# Mutational analysis of a nanobody designed against ribonuclease HI

The target was ribonuclease HI from Sphingomonadaceae: MSSVPLKLFFDGGCRPNPGRIEIGVVVRGVTHILDDCGHGTNSDAEWLAAIHALRVARELGAVSVDLRGDSALVVGQARGTARCRSAELRAHRDAFQTLAATFETVKIRHVGRSHNLAGIALARLHPR

The starting nanobody, numbered sequentially rather than by an antibody scheme, was: EVQLVESGGGLVQAGGSLRLSCVASGIDAFRYSAAWYRQPPGNERDWVATIYFDIPVYADSVKGRFTVSRDNAKNTLYLQMNSLEPEDTATYYCWDRDNGIWGQGTLVTVSS

In silico complex, binder last:
């Protein structure tokens, strides 16, 4: 019998870019934030968020995963439809793929910013 | 006083092994992402290995021979290097993404 995939939203960013990274994962309405997760670019932050989402899914005991993010570039790189042109981007992808291989299935897809629950959760850390 | 200090470099014969250490002091390091790079004499700095949380990844040239690891209790990043070849001769640098800082480097020379 196949299991129902666990849906997770992920988002990452830094302000300024480059700068301090924050990442978020949302699964079943629960928010998992790392609000000081190192230094890098927006691309680094998005990749760390994708990796963190798989770590959260593993801690929850998921065997099949459906990831949603709003970076078309990172989603494309993870799916193999966009190139990783630097060693750093290839390292991000390789870490993601290594962790993904521990699941029965991993899907990753693009969603619009207004539908990315992880981005909405991160925005709430910075009320104005 | 915040710093990263590499140690464990030196002269070794081909086929030998070395273990590099990178100790952080004055700050917590290596929790999220940390890496080793190397710069061969007269060449550009090359990526060697990265550890993301608990997930190591390697450049193709070192897979199966090198192992990156860390010990958070000792605030230390490691690189175990086995089956060393003369082409591994380089200055090795650690990098801590947590804080965006580099070590000073340690020289590894592999003789034939």

All structures and outcomes below were predicted by a model, and none was tested experimentally.

## CDR2 and the target helix around Ile51

The first variant carried p.Phe53Leu in the binder's CDR2 and was, by the model, far less likely to bind than the starting design. Phe53 had rested against target Leu34, Ile51 and Arg55, whereas leucine reached only Arg55. Elsewhere, binder Val57 lost contact with target Ala91, and binder Arg97 gained a salt bridge to target Glu88. The smaller side chain probably left a hydrophobic patch uncovered. The starting design remained the incumbent, the best design so far and the parent of the next variant.

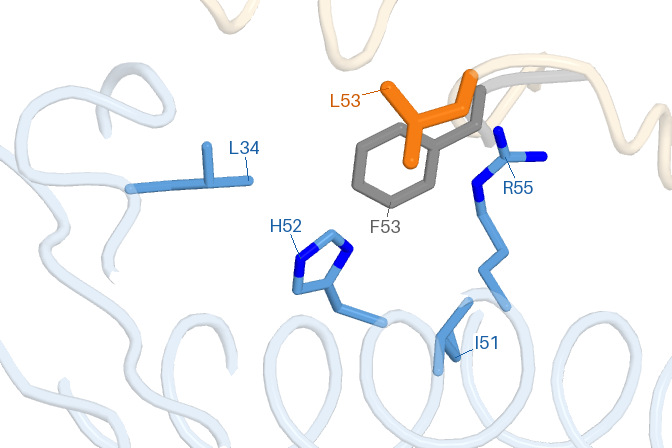
The p.Phe53Leu mutation, with the old side chain in gray, the new one in orange, and target Leu34, Ile51, His52 and Arg55 in blue. In every panel, a dashed line is a polar contact in that particular model; the text follows the consensus of the predictions, so the two can differ.

## CDR3 and the target strand around His39

In CDR3, p.Arg97Asn made predicted binding far less likely. Arg97 had lain against target Gly38, His39 and Asp44, hydrogen bonding to the His39 backbone and forming a salt bridge with Asp44. Asparagine has neither the reach nor the charge of arginine, which may explain the loss, but the variant could not be placed reliably on the target.

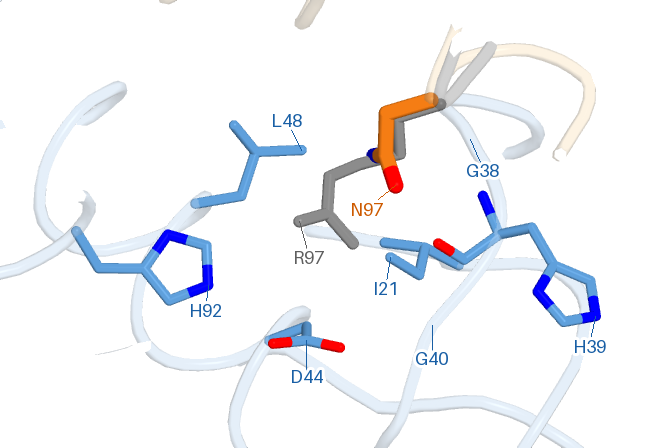
The p.Arg97Asn mutation, with target Gly38, His39 and Asp44.

The p.Gly100Phe variant, also in CDR3, was modelled as less likely to bind. Glycine had only grazed target His39, and the new ring settled against it. Meanwhile binder Arg97 lost its packing against target Asp44 and gained a salt bridge to Glu88. Replacing a flexible glycine may have disturbed the loop more than the added contact could repay.

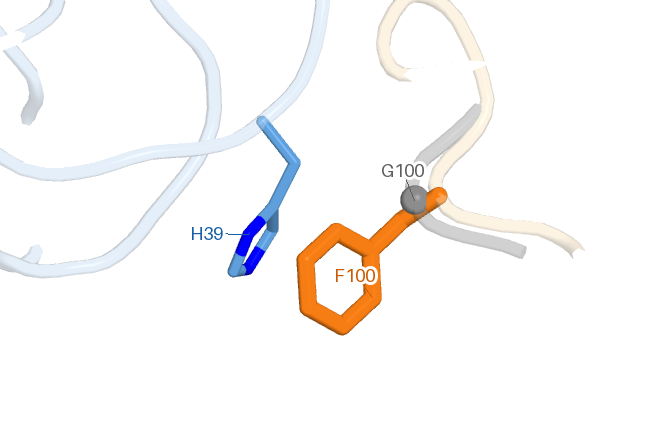
The p.Gly100Phe mutation beside target His39.

With p.Trp95Ala, at the base of CDR3, the model judged binding far less likely. Trp95 had made only marginal contact with target His39, yet no dependable complex was predicted without it. Contacts did not explain so large an effect, although the indole may have supported the loop. None of these CDR3 mutations was kept.

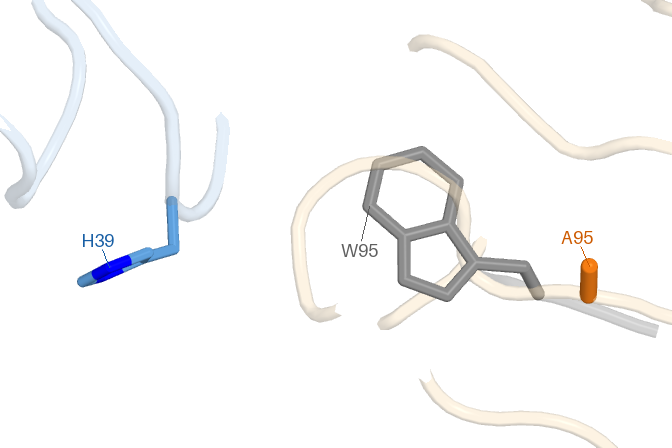
The p.Trp95Ala mutation beside target His39.

## CDR2 across the target helices

The CDR2 mutation p.Tyr52Val made the nanobody more likely to bind, by the model, and this variant became the incumbent. Tyr52 had touched target Leu48, Ile51, Ala91, His92 and Ala95 and hydrogen bonded to His92, while valine touched only Ala95. However, binder Phe53 now reached target Leu48 and His52, and binder Thr50 met target Ala91. Removing the bulky tyrosine perhaps let its neighbours sit closer. The gain came even though binder Arg97 lost its main-chain pairing with target His39 and its contacts with Asp44.

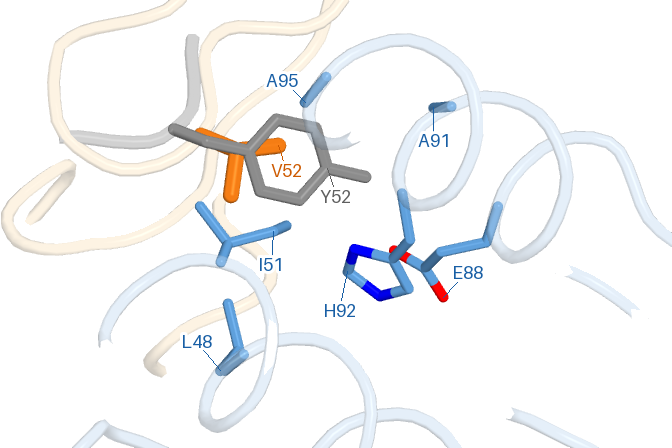
The p.Tyr52Val mutation, with target Leu48, Ile51, Ala91, His92 and Ala95.

On this background, p.Phe53Trp left the predicted likelihood of binding about the same. Tryptophan kept the phenylalanine's contacts with target Leu48, Ile51, His52 and Arg55, added Ile23 and Leu34, and hydrogen bonded to the Leu48 backbone. Binder Arg97 lost a hydrogen bond to the backbone of target Cys37. The site appeared to accommodate the larger ring without clear benefit, and the incumbent stood.

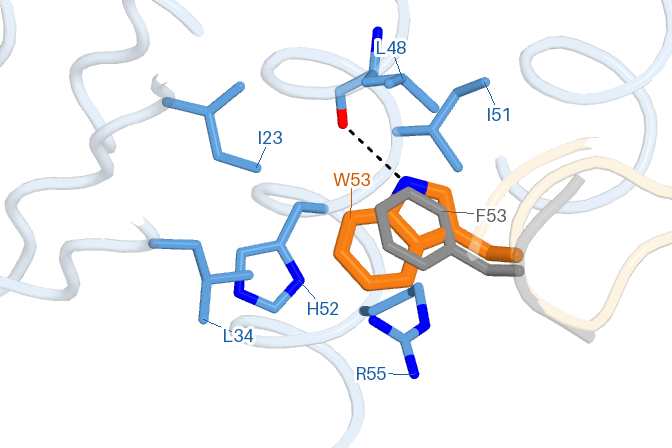
The p.Phe53Trp mutation, with target Ile23, Leu34, Leu48, Ile51, His52 and Arg55.

The p.Phe53Val variant was far less likely to bind, according to the model. Valine retained only target Arg55, giving up Leu48, Ile51 and His52. Hydrophobic character alone seemed insufficient when the side chain was too short to span the patch.

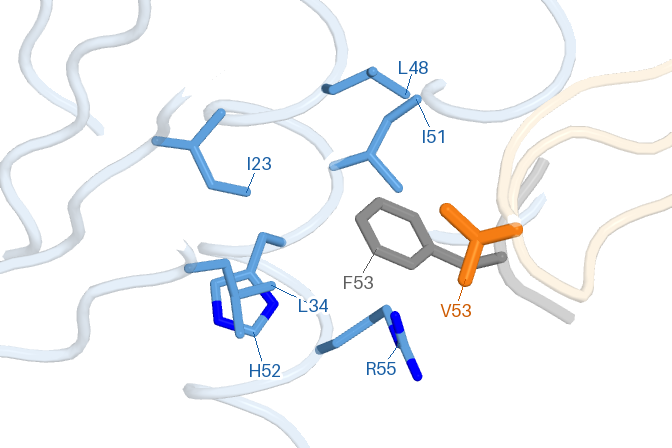
The p.Phe53Val mutation, with target Leu48, Ile51, His52 and Arg55.

## CDR1 and target Cys37

In CDR1, p.Tyr32Ile raised the modelled likelihood of binding and joined Val52 in the incumbent. Both side chains leaned on target Cys37, so the local contacts did not explain the gain. Binder Arg97 recovered its main-chain pairing with target His39 and gained a salt bridge to Glu88, while losing its hydrogen bond to the Cys37 backbone. Binder Asp54 lost a salt bridge to target Arg55. The more compact isoleucine may have helped CDR3 align with the target strand.

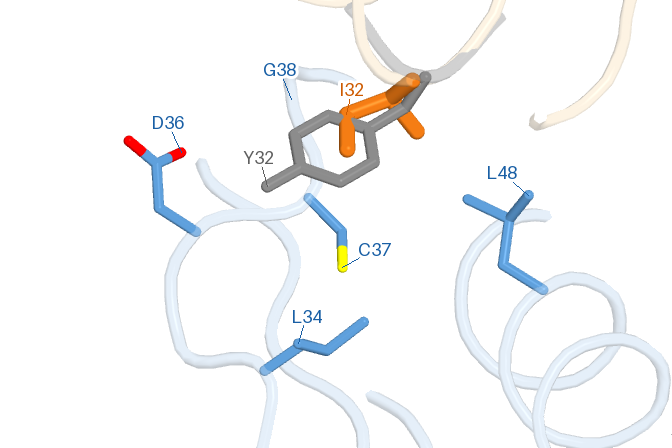
The p.Tyr32Ile mutation, with target Asp36, Cys37 and Gly38.

## CDR3 near target Asp44 and Glu88

The p.Arg97Thr variant was less likely to bind than this incumbent, by the model. In the incumbent, Arg97 hydrogen bonded to the backbone of target His39 and formed salt bridges with Asp44 and Glu88. Threonine merely brushed His39 and Glu88, and binder Tyr37 lost its hydrogen bond to target Glu88. A short, neutral residue presumably could not bridge these acidic side chains.

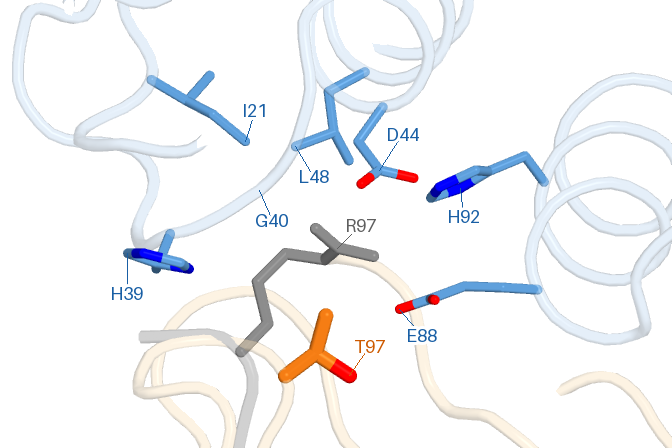
The p.Arg97Thr mutation, with target His39, Asp44 and Glu88.

At the same position, p.Arg97Tyr made binding far less likely in the prediction. Tyrosine lay against target Glu88 but reproduced neither the salt bridges nor the hydrogen bonds to His39. Bulk therefore seemed no substitute for the charged, flexible arginine.

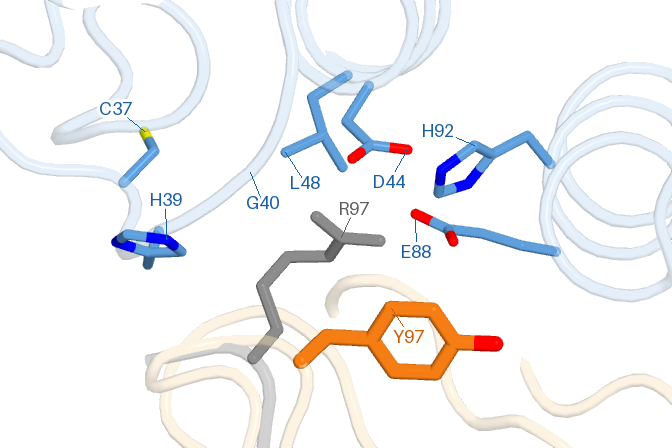
The p.Arg97Tyr mutation, with target His39, Asp44 and Glu88.

Further along CDR3, p.Asn99Tyr left the modelled chance of binding essentially unchanged and was not retained. Asn99 had no persistent partner, and tyrosine only skimmed target Arg20 and His39, suggesting a peripheral position. Binder Tyr37 and Arg97 both lost their polar contacts with target Glu88, at no evident net cost.

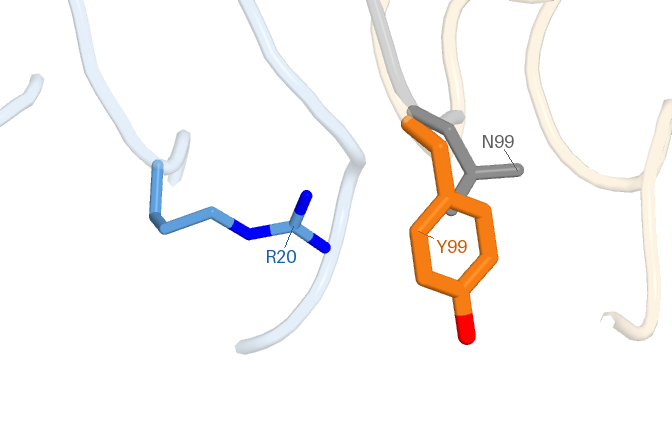
The p.Asn99Tyr mutation beside target Arg20.

## CDR2 and the patch around target Leu48

Introduced into the incumbent carrying Ile32 and Val52, p.Phe53Leu made predicted binding less likely. Leucine held on to target Leu48, Ile51, His52 and Arg55 but lost Leu34. The penalty was milder than in the starting design, plausibly because more of the patch stayed covered.

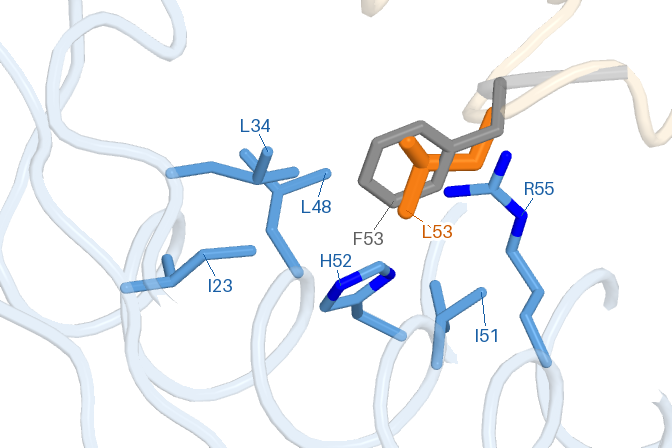
The p.Phe53Leu mutation, with target Leu34, Leu48, Ile51, His52 and Arg55.

The double variant p.Val52Thr/p.Phe53Trp was more likely to bind, by the model, and became the incumbent. Val52 had rested on target Ala95, whereas threonine lightly touched Leu48 and Ile51. Tryptophan kept the helical contacts of Phe53 and exchanged target Leu34 for Ile23. Binder Thr50 lost target Ala91, and binder Arg97 lost its salt bridge to target Glu88. Neither mutation could be credited alone, since tryptophan had been neutral on an earlier background and threonine had not been tested separately.

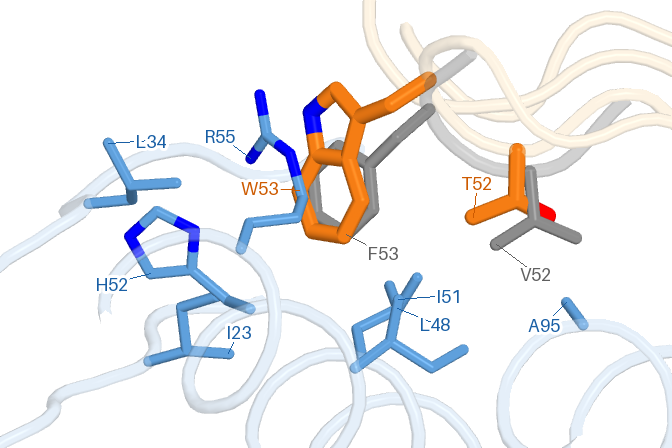
The p.Val52Thr/p.Phe53Trp mutations, with target Ile23, Leu34, Leu48, Ile51, His52, Arg55 and Ala95.

## CDR3 near target Arg20 and His39

With p.Asp98Leu in CDR3, the model found binding about as likely as before, and aspartate was kept. Both residues hydrogen bonded to target Arg20 through their own backbone, which probably explains why exchanging an acidic side chain for a hydrophobic one mattered little.

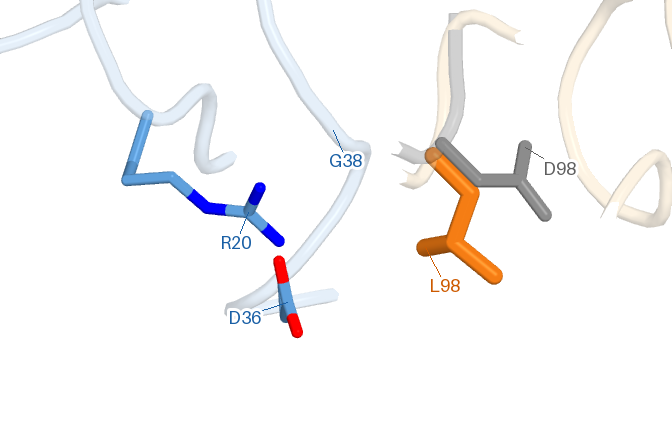
The p.Asp98Leu mutation, with target Arg20, Asp36 and Gly38.

On the same incumbent, p.Arg97Asn lowered the predicted likelihood of binding. Arginine's packing against target Gly38, hydrogen bonds to His39 and salt bridge to Asp44 gave way to a faint contact with His39. Binder Asp98 also lost its bond to target Arg20. A new salt bridge between binder Arg31 and target Asp36 apparently did not compensate.

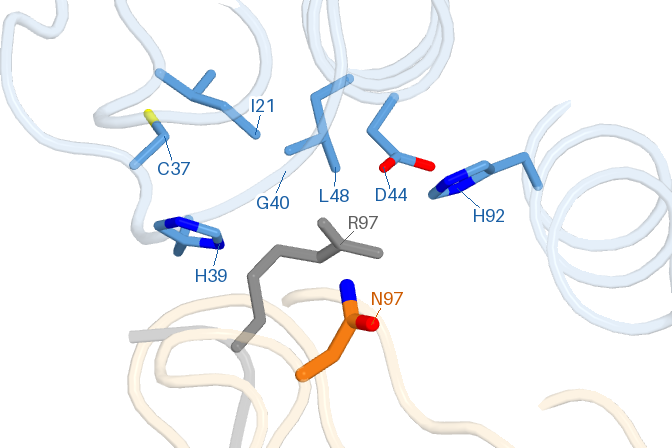
The p.Arg97Asn mutation, with target Cys37, His39 and Asp44.

## CDR2 near target Ile23

The CDR2 variant p.Trp53Tyr was less likely to bind, by the model. Tyrosine preserved the contacts with target Leu48, Ile51, His52 and Arg55 and hydrogen bonded to the Leu48 backbone, but did not reach Ile23. Binder Ile32 gained contact with target Leu48. A smaller ring tipped with a hydroxyl may have suited this largely nonpolar site less well than the indole.

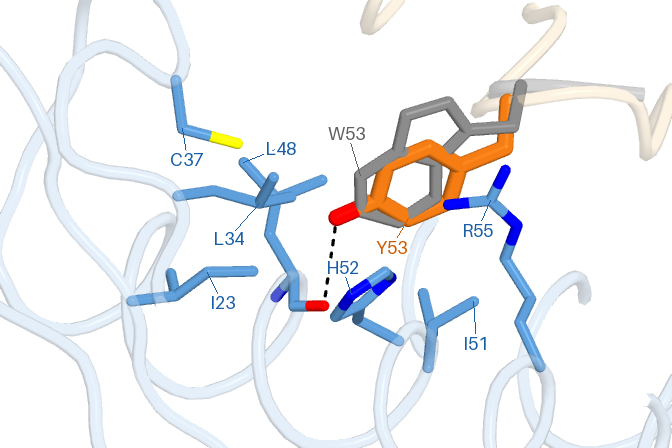
The p.Trp53Tyr mutation, with target Ile23, Leu48, Ile51, His52 and Arg55.

## The interface as a whole

The best design carried p.Tyr32Ile/p.Tyr52Thr/p.Phe53Trp. By the model, it was far more likely to bind than the starting nanobody, and its interface was predicted with confidence.

Its sequence was: EVQLVESGGGLVQAGGSLRLSCVASGIDAFRISAAWYRQPPGNERDWVATITWDIPVYADSVKGRFTVSRDNAKNTLYLQMNSLEPEDTATYYCWDRDNGIWGQGTLVTVSS

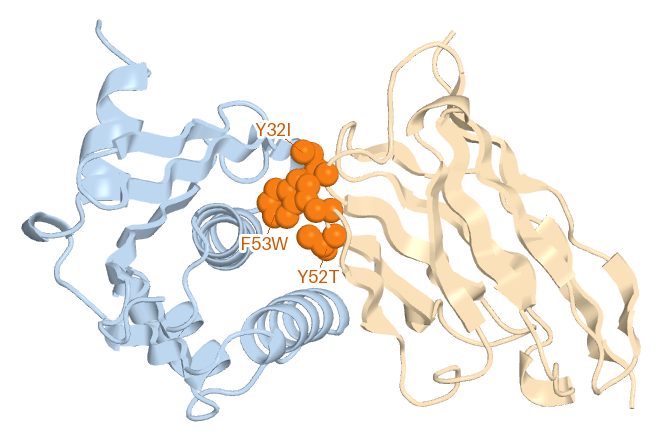
The final complex, with the target in pale blue, the binder in pale orange and the mutated side chains Ile32, Thr52 and Trp53 as orange spheres.

The predictions favored a large, mostly nonpolar aromatic residue at binder position 53, where tryptophan covered target Ile23, Leu48, Ile51, His52 and Arg55. They also favored arginine at binder position 97, bonded to the backbone of target His39 and paired with Asp44. Beside these anchors, compact residues fared better than the original tyrosines: isoleucine at binder position 32, and valine, or threonine together with Trp53, at position 52.

Binder Trp47, Ile55 and Val57 supplied hydrophobic contacts along the target's helical surface from Ala87 to Leu99, and binder Tyr37 hydrogen bonded to target Glu88, although none of these positions was varied. Binder positions 98 and 99 tolerated the mutations tried. The predictions argued against leucine, valine or tyrosine at binder position 53, uncharged replacements for Arg97, truncation of Trp95 to alanine, and phenylalanine in place of Gly100.